# Fitting a nanobody to a hydrophobic patch with charged edges

A surface that mixes oily and charged side chains asks two things of a binder. The oily groups need close cover from water, while any charge covered along with them needs a replacement for the water it loses. Our target, a halobacterial output domain-containing protein from Halorientalis, poses this problem across a short helix and its neighboring loops and strands.

The target sequence: MGSDRNDDGGEEGGRFRATWNPDDPDSLTDTIVNTVAEARGVDGMELSELLNDVLDPDALARVLASGSGTVTVTFTLDGQSVTVDSEGSVIVEPAAE

The starting nanobody: QVQLQESGGGLVQPGGSLRLSCAASGRGFTVRASSWFRQAPGKEREFVAVAFVGKPTPFYADSVQGRFTVSRDDAKNTVYLQMNSLKPEDTAVYYCAIDARVGSGPFRLYWGQGTQVTVSA

In silico complex, binder last:
């Protein structure tokens, strides 16, 4: 099957990766939304869940940047499992059905 | 202009429980998140838990997940950390930190002075 780069044939079996900048808290929201939208193959405006209903991304980013240990949080957004860590990683995978 | 007062630390046996409190006071401040960190002797400060004002889900470090519960009393600007099933490795000074702004200024983290928790037989 020919790939559109954002189908199951993507790297790592449907897993999408991106980086947010812990020194720029505004980057976390955009990174999460854009990565989830890419995983869903839609525009970010078409997501059915709002990130700010689940968490406060700017506050989370600031708290994560203040610790010396790695913190990993996982949540579901628009049917995708989102994993964010304090080192700047965002990973999005299909949630279990 | 934001002052944090922690309390509730102490000595407890393994398997026991403690409840920490952190009251924020001052004039004209707005809190966005309340969190707990801890630092054991000879180790770096590590994240424990965070609660977001107006959001349903707190987040926890893996080492405390299922044993600790963070909550807020928004009317009192107080965050709590309920610590159950305590282990010797939980021994540390526990610090609260709040993400807050004063007036129309920028959000910053404000830190308490810490409260000692000691878990030993």
């Amino acid at each position: 099957m020919g790939s559109d780069r954002n189908d199951d044939g993507g790297e790592e079996g449907g897993r999408f990766r991106a980086t947010w900048n812990p020194d720029d808290p505004d980057s976390l929201t955009d990174t999460i939304v854009n990565t989830v939208a890419e995983a869903r193959g839609v525009d970010g405006m078409e997501l059915s869940e709002l990130l700010n209903d689940v968490l406060d991304p700017d506050a989370l980013a600031r708290v994560l940047a203040s610790g010396s240990g790695t913190v990993t949080v996982t949540f579901t957004l628009d049917g995708q499992s989102v994993t964010v860590d304090s080192e700047g990683s965002v990973i999005v995978e299909p949630a279990a059905e | 202009q934001v002052q944090l007062q922690e309390s509730g630390g102490g000595l407890v046996q393994p398997g026991g429980s403690l409840r920490l409190s952190c009251a924020a006071s001052g004039r004209g401040f707005t809190v966005r998140a309340s969190s707990w960190f801890r630092q054991a002797p000879g180790k770096e400060r590590e994240f424990v838990a965070v609660a977001f004002v107006g959001k349903p889900t707190p987040f926890y470090a893996d080492s405390v997940q299922g044993r600790f519960t963070v909550s807020r009393d928004d009317a009192k600007n107080t965050v709590y950390l309920q610590m159950n099933s305590l282990k010797p490795e939980d021994t540390a000074v526990y610090y609260c930190a709040i993400d807050a702004r004063v007036g129309s200024g920028p959000f910053r983290l404000y830190w308490g002075q810490g409260t000692q928790v000691t878990v030993s037989a």

Both chains are numbered sequentially, with no antibody scheme. All structures and binding effects here are model predictions, and none is an experimental finding.

The target's Leu55, Ala59, Leu60, Val63, Val71, Val73 and Phe75 form the hydrophobic surface, bordered by Asp56, Asp58 and Arg62. Each trial mutates the current lead, initially the starting nanobody, and is compared with it.

## CDR2 and CDR3 at the target helix

Trial 1 makes Phe52→His in CDR2, and the predicted outcome is a large loss. The binder's Phe52 lies across the target's Leu55, Asp56, Ala59 and Leu60. With histidine, the model finds no reliable placement for the binder. A smaller, more polar ring is probably poor cover for this mostly oily spot.

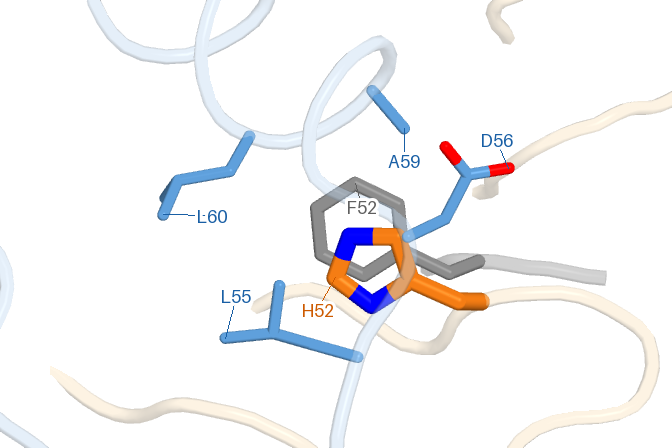
Phe52→His beside the target's Leu55, Asp56, Ala59 and Leu60, with the old side chain gray, the new one orange and target residues blue. Throughout, dashed lines are the polar contacts of just the one model drawn; the text counts only contacts that most of the models share.

For trial 2, Asp99→Ile in CDR3, the model expects binding to rise. Aspartate touches the target's Ala59 and forms a salt bridge with Arg62. Isoleucine touches both without the bridge, suggesting that a nonpolar surface is worth more here than the ion pair. Elsewhere, the binder's Arg32 no longer sits near the like charge of the target's Arg62, and the binder's Pro56 meets the target's Val54, though some contacts with the target's Ser66 go. This becomes the current lead.

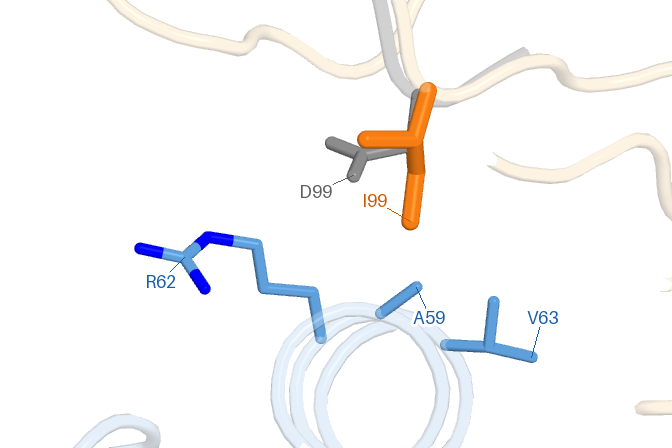
Asp99→Ile with the target's Ala59, Arg62 and Val63.

## Along the helix and its flanking loops

Trial 3, Ser35→Asn in CDR1, has a strongly unfavorable predicted effect. Serine fits against the target's Val63, whereas asparagine only grazes it, and the binder's Phe37 loses touch with the target's Val63 and Gly67. The larger polar amide may disturb a snug fit around the valine.

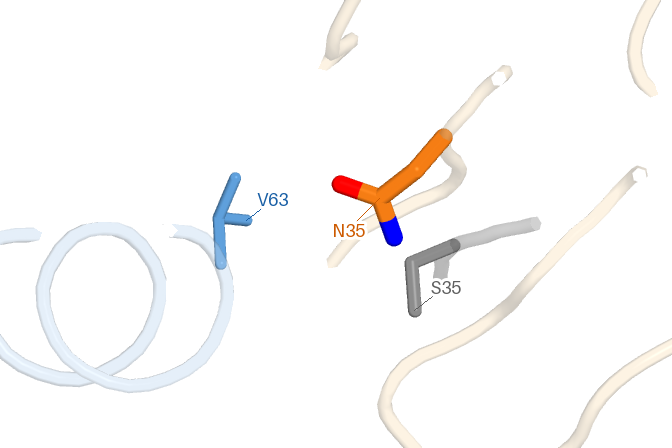
Ser35→Asn next to the target's Val63.

In trial 4, Arg32→Gln in CDR1 yields a binder predicted to grip far less firmly. In the current lead, arginine forms salt bridges with the target's Asp56 and Asp58. Glutamine hydrogen-bonds to the target's Asp56 and Arg62 and touches Ala59, but a neutral amide apparently cannot replace a positive charge beside these acids.

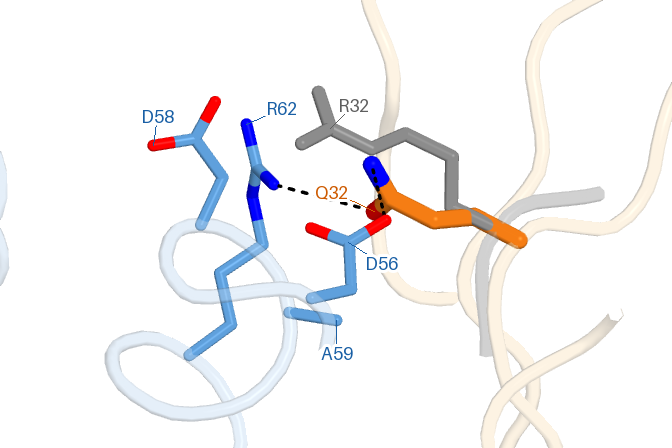
Arg32→Gln among the target's Asp56, Asp58, Ala59 and Arg62.

Trial 5 brings Leu109→Met to CDR3, with a neutral influence on modeled binding. Leucine just brushes the target's Ser66, while the more flexible methionine settles against both Ser66 and Val63. The extra contact brings no clear benefit, and the current lead keeps leucine.

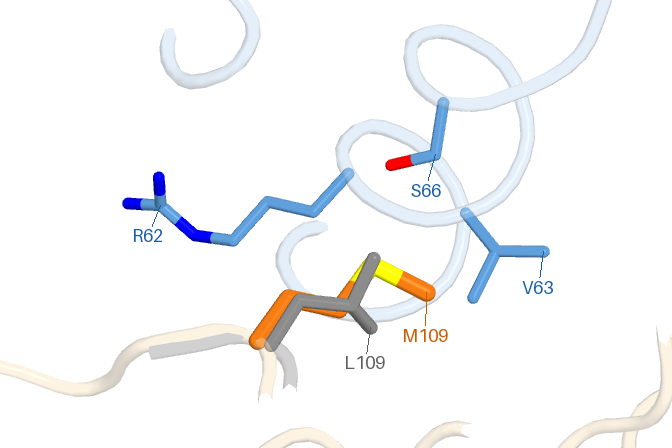
Leu109→Met near the target's Arg62, Val63 and Ser66.

Trial 6, Lys55→Tyr in CDR2, likely makes a looser binder, according to the model. Both side chains rest against the target's Val54 and Leu55, but only lysine hydrogen-bonds to the backbone of the target's Asn52. The binder's Arg32 also loses its bridge to the target's Asp58. The rigid ring may be unable to supply a hydrogen bond where lysine's flexible tip does.

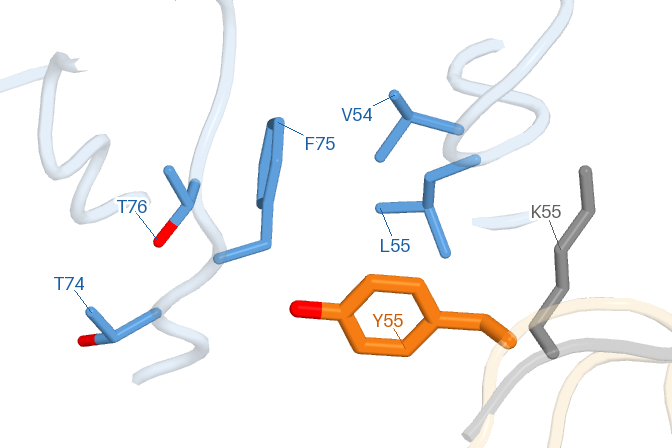
Lys55→Tyr with the target's Val54, Leu55, Thr74, Phe75 and Thr76, the old binder laid onto the new pose.

Trial 7 tests Arg32→His, and the computed result is a large loss. Histidine keeps a hydrogen bond to the target's Asp56 but bridges neither aspartate. It is shorter than arginine and mostly uncharged at neutral pH, so, as with glutamine, the missing charge is a plausible cause.

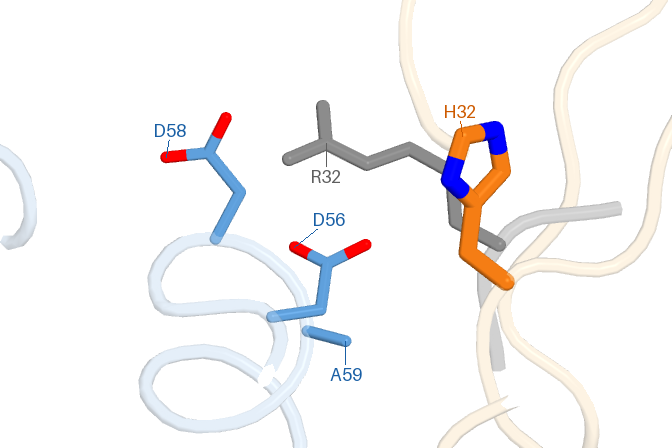
Arg32→His beside the target's Asp56, Asp58 and Ala59.

## The CDR2 face and nearby CDR1

Trial 8 pairs Val50→Phe with Lys55→Met, both in CDR2, and the model expects binding to fall sharply. In the current lead, valine touches the target's Val63 and lysine bonds to the backbone of the target's Asn52. The variant has no dependable pose. Phenylalanine could crowd the interface and methionine cannot donate that hydrogen bond, but their effects cannot be separated.

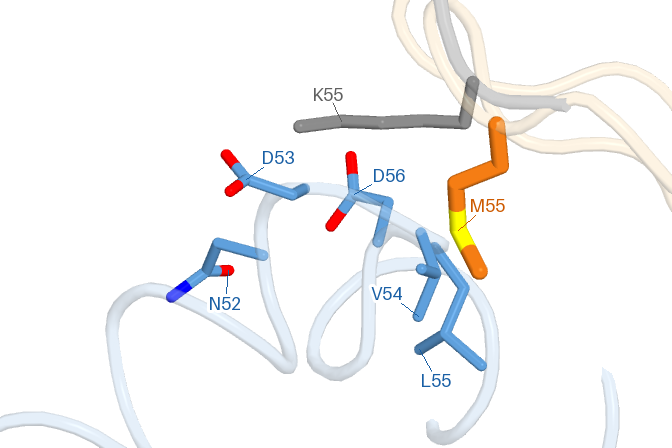
Lys55→Met near the target's Asn52, Val54 and Leu55, the variant laid onto the earlier design's pose.

Trial 9 combines Val50→Ala and Phe52→Thr, with a very unfavorable predicted effect. The original side chains cover the target's Val63 and the patch around Leu55 and Leu60, respectively. Shrinking both probably leaves that surface poorly covered, though the model cannot place the variant with confidence, and neither mutation can be singled out.

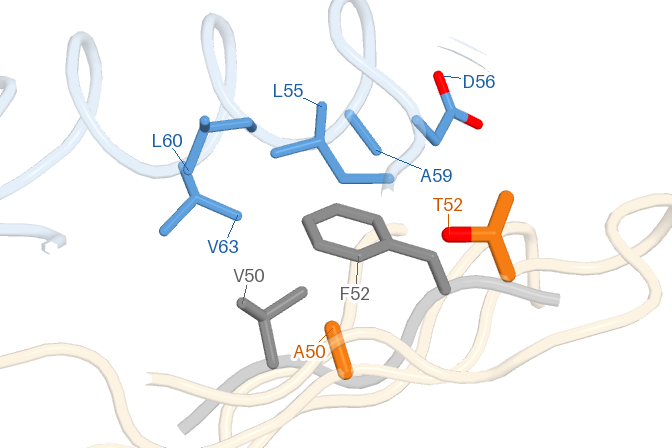
Phe52→Thr and Val50→Ala with the target's Leu55, Ala59, Leu60 and Val63.

In trial 10, Val31→Thr in CDR1 gives a binder expected to hold on about as firmly. Neither side chain makes lasting contact with the target, which probably explains why swapping a methyl for a hydroxyl matters so little. Valine stays.

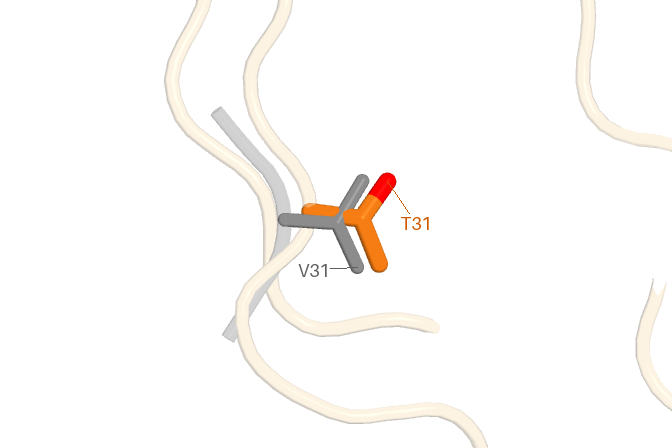
Val31→Thr, with no target residue close enough to draw.

Trial 11, Pro56→Met in CDR2, disfavors binding in the prediction. The binder's proline leans on the target's Val54, while methionine, despite its length, finds no stable partner. Proline also restricts the backbone, so its removal may loosen the loop.

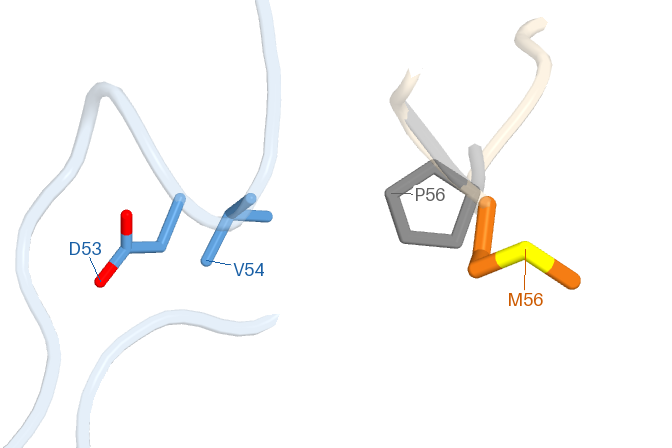
Pro56→Met near the target's Asp53 and Val54.

Trial 12 joins Arg32→Lys with Phe52→Ala, and the model predicts a much looser binder. No trustworthy pose emerges. Lysine keeps the charge that faces the target's Asp56 and Asp58, while alanine removes the whole ring from Leu55 and Leu60. That makes alanine the likelier cause, although this pair cannot establish it.

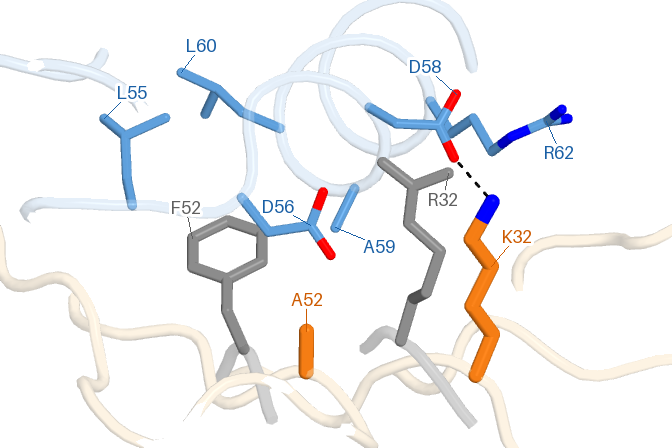
Phe52→Ala and Arg32→Lys with the target's Leu55, Asp56, Asp58 and Leu60.

For trial 13, Phe52→Val with Phe59→Thr, the modeled outcome is a heavy loss. The binder's Phe59, also in CDR2, reaches the target's Leu55, Leu60, Val73 and Phe75, extending the cover that Phe52 provides. Without either ring, the binder's placement is uncertain. Short, branched side chains probably cannot span this surface, but the share of each mutation is unknown.

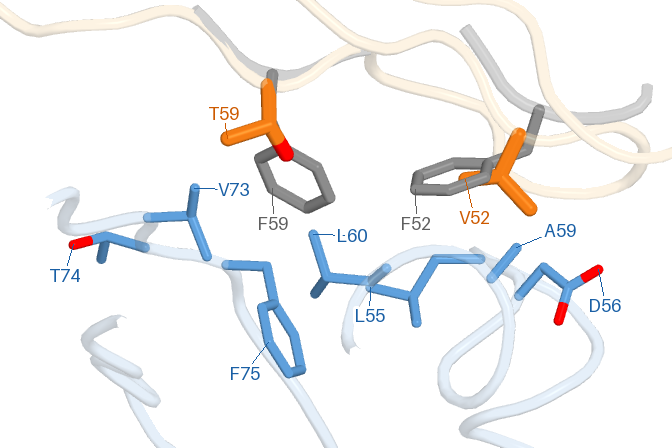
Phe52→Val and Phe59→Thr with the target's Leu55, Leu60, Val73 and Phe75, the variant laid onto the earlier design's pose.

Trial 14 makes Arg32→Lys in CDR1 and Pro58→Lys in CDR2, and binding is expected to rise. The binder's Lys32 preserves the salt bridges to the target's Asp56 and Asp58 and also lies against Asp56. Binder position 58 makes no lasting contact before or after, but its neighbor Thr57 now meets the target's Val54 and Leu55, and the binder's Ile99 reaches the target's Val63. A shift in CDR2 or added positive charge near an acidic target could contribute, so neither mutation gets sole credit. Both pass into the current lead.

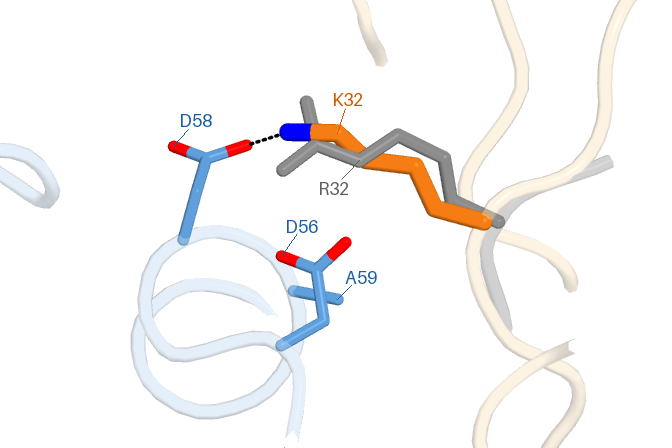
Arg32→Lys beside the target's Asp56, Asp58 and Ala59.

## CDR3 against the helix

Trial 15, Phe107→Tyr, has essentially no predicted effect. Either residue hydrogen-bonds to the target's Arg62 through its own backbone, an interaction that an added ring hydroxyl would not be expected to change. The current lead keeps phenylalanine.

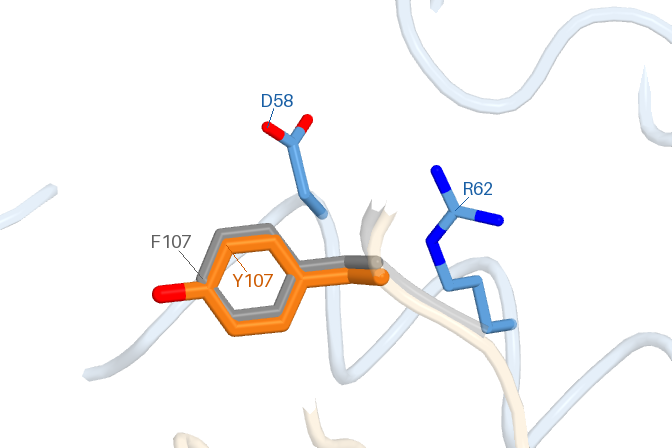
Phe107→Tyr near the target's Asp58 and Arg62.

In trial 16, Ile99→Pro yields a binder computed to grip more firmly. Proline keeps isoleucine's contacts with the target's Ala59 and Val63 and gives up Arg62, while the binder's Phe107 settles against the target's Asp58, Ala59 and Arg62. Proline is still nonpolar, and its compact, rigid ring may shape CDR3 to allow this. The gain comes even though the binder's Lys32 loses its salt bridges and Phe52 leaves the target's Ala59, so those bridges are evidently dispensable in this arrangement. This is now the current lead.

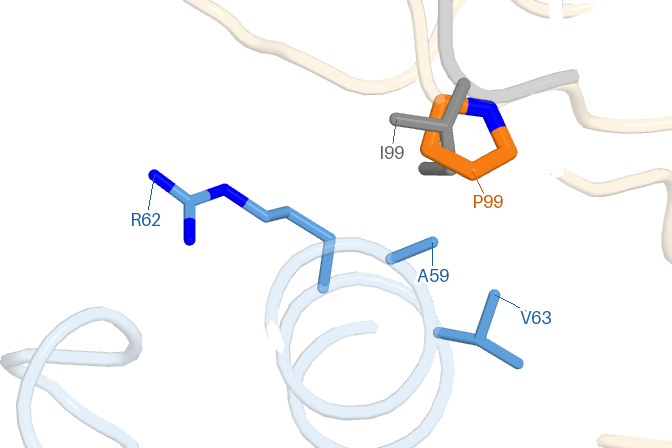
Ile99→Pro with the target's Ala59, Arg62 and Val63.

## The CDR2 aromatics and the edge of CDR1

Trial 17, Phe52→Leu, strongly disfavors predicted binding. Phenylalanine spans the target's Leu55, Asp56 and Leu60, but leucine reaches only Leu55, and the binder's Lys32, Pro99 and Phe107 also lose contacts. Taken with the histidine result, this suggests that the position needs a side chain both broad and hydrophobic.

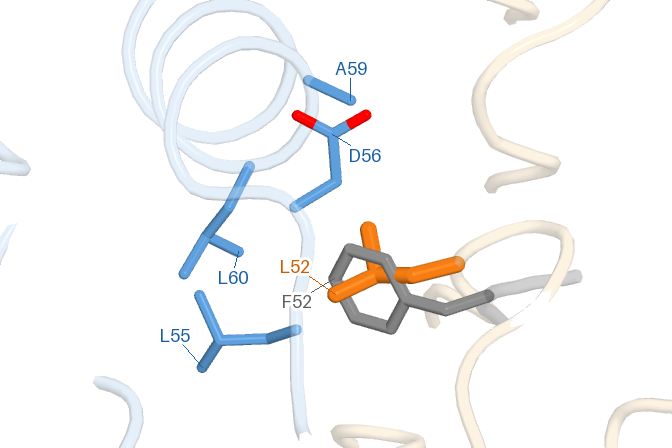
Phe52→Leu beside the target's Leu55, Asp56, Ala59 and Leu60.

Trial 18, Phe59→Tyr, likely makes a far looser binder in the model. Tyrosine hydrogen-bonds to the backbone of the target's Thr72 and touches Thr72 and Val73, but abandons phenylalanine's contacts with Leu55, Leu60 and Phe75. The hydroxyl seems to draw the ring out of its oily seat, and the new bond does not make up for it.

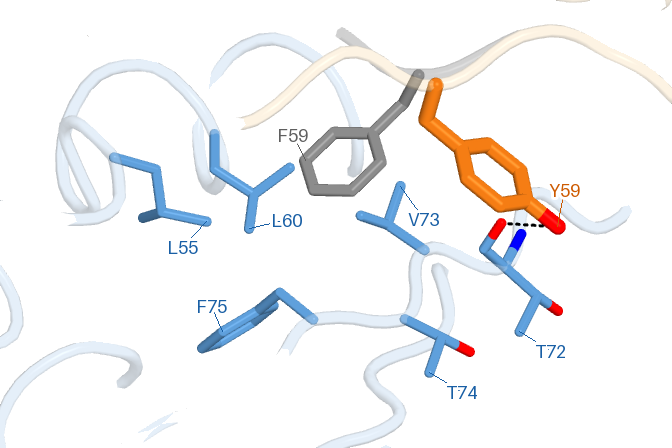
Phe59→Tyr among the target's Leu55, Leu60, Thr72, Val73 and Phe75.

For trial 19, Val31→Ile, the predicted outcome is a wash. Like valine and threonine, isoleucine stays out of steady contact with the target, so its extra carbon has little to act on. Valine is retained.

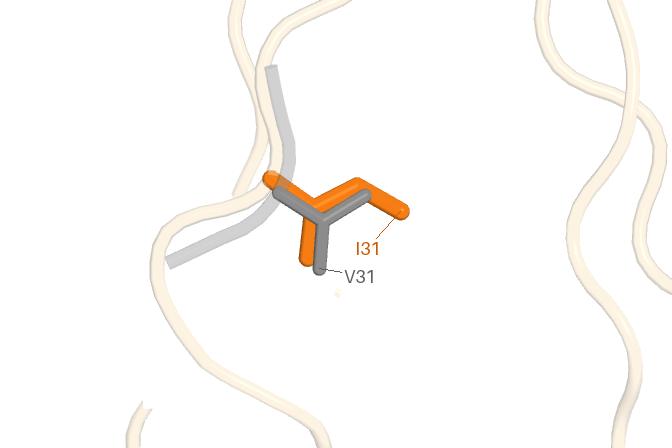
Val31→Ile, with no target residue near enough to show.

## The whole interface

The best design is the one from trial 16, carrying Arg32→Lys, Pro58→Lys and Asp99→Pro, the last by way of isoleucine. Its interface is modeled with confidence, and its predicted binding is far better than the starting nanobody's.

The final sequence: QVQLQESGGGLVQPGGSLRLSCAASGRGFTVKASSWFRQAPGKEREFVAVAFVGKPTKFYADSVQGRFTVSRDDAKNTVYLQMNSLKPEDTAVYYCAIPARVGSGPFRLYWGQGTQVTVSA

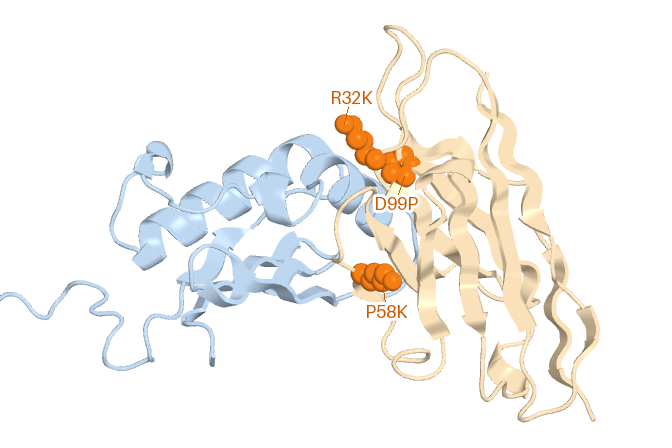
The final complex, with the target pale blue, the binder pale orange and side chains that differ from the start as orange spheres.

The predictions favor phenylalanine at binder positions 52 and 59, together covering the target's Leu55, Leu60, Val73 and Phe75. Around the target's Val63, they favor a small Ser35 and a nonpolar residue at binder position 99, with proline the best tried and Phe107 lying along the helix beside it. The binder's Val50 and framework residues Phe37 and Phe47 complete that cover, and its Arg45 bonds to the target's Ser68, though none of these was tested alone.

At the edges, the predictions favor lysine or arginine at binder position 32, facing the target's aspartates, even though the final design forms no salt bridge there. They also favor keeping the binder's Lys55, which reaches the backbone of the target's Asn52, and its neighbor Pro56. Binder positions 31, 107 and 109 tolerate the conservative swaps tried. What they discourage is shrinking either CDR2 phenylalanine or making it more polar, putting a larger amide at position 35 or an acid at 99, and neutralizing position 32.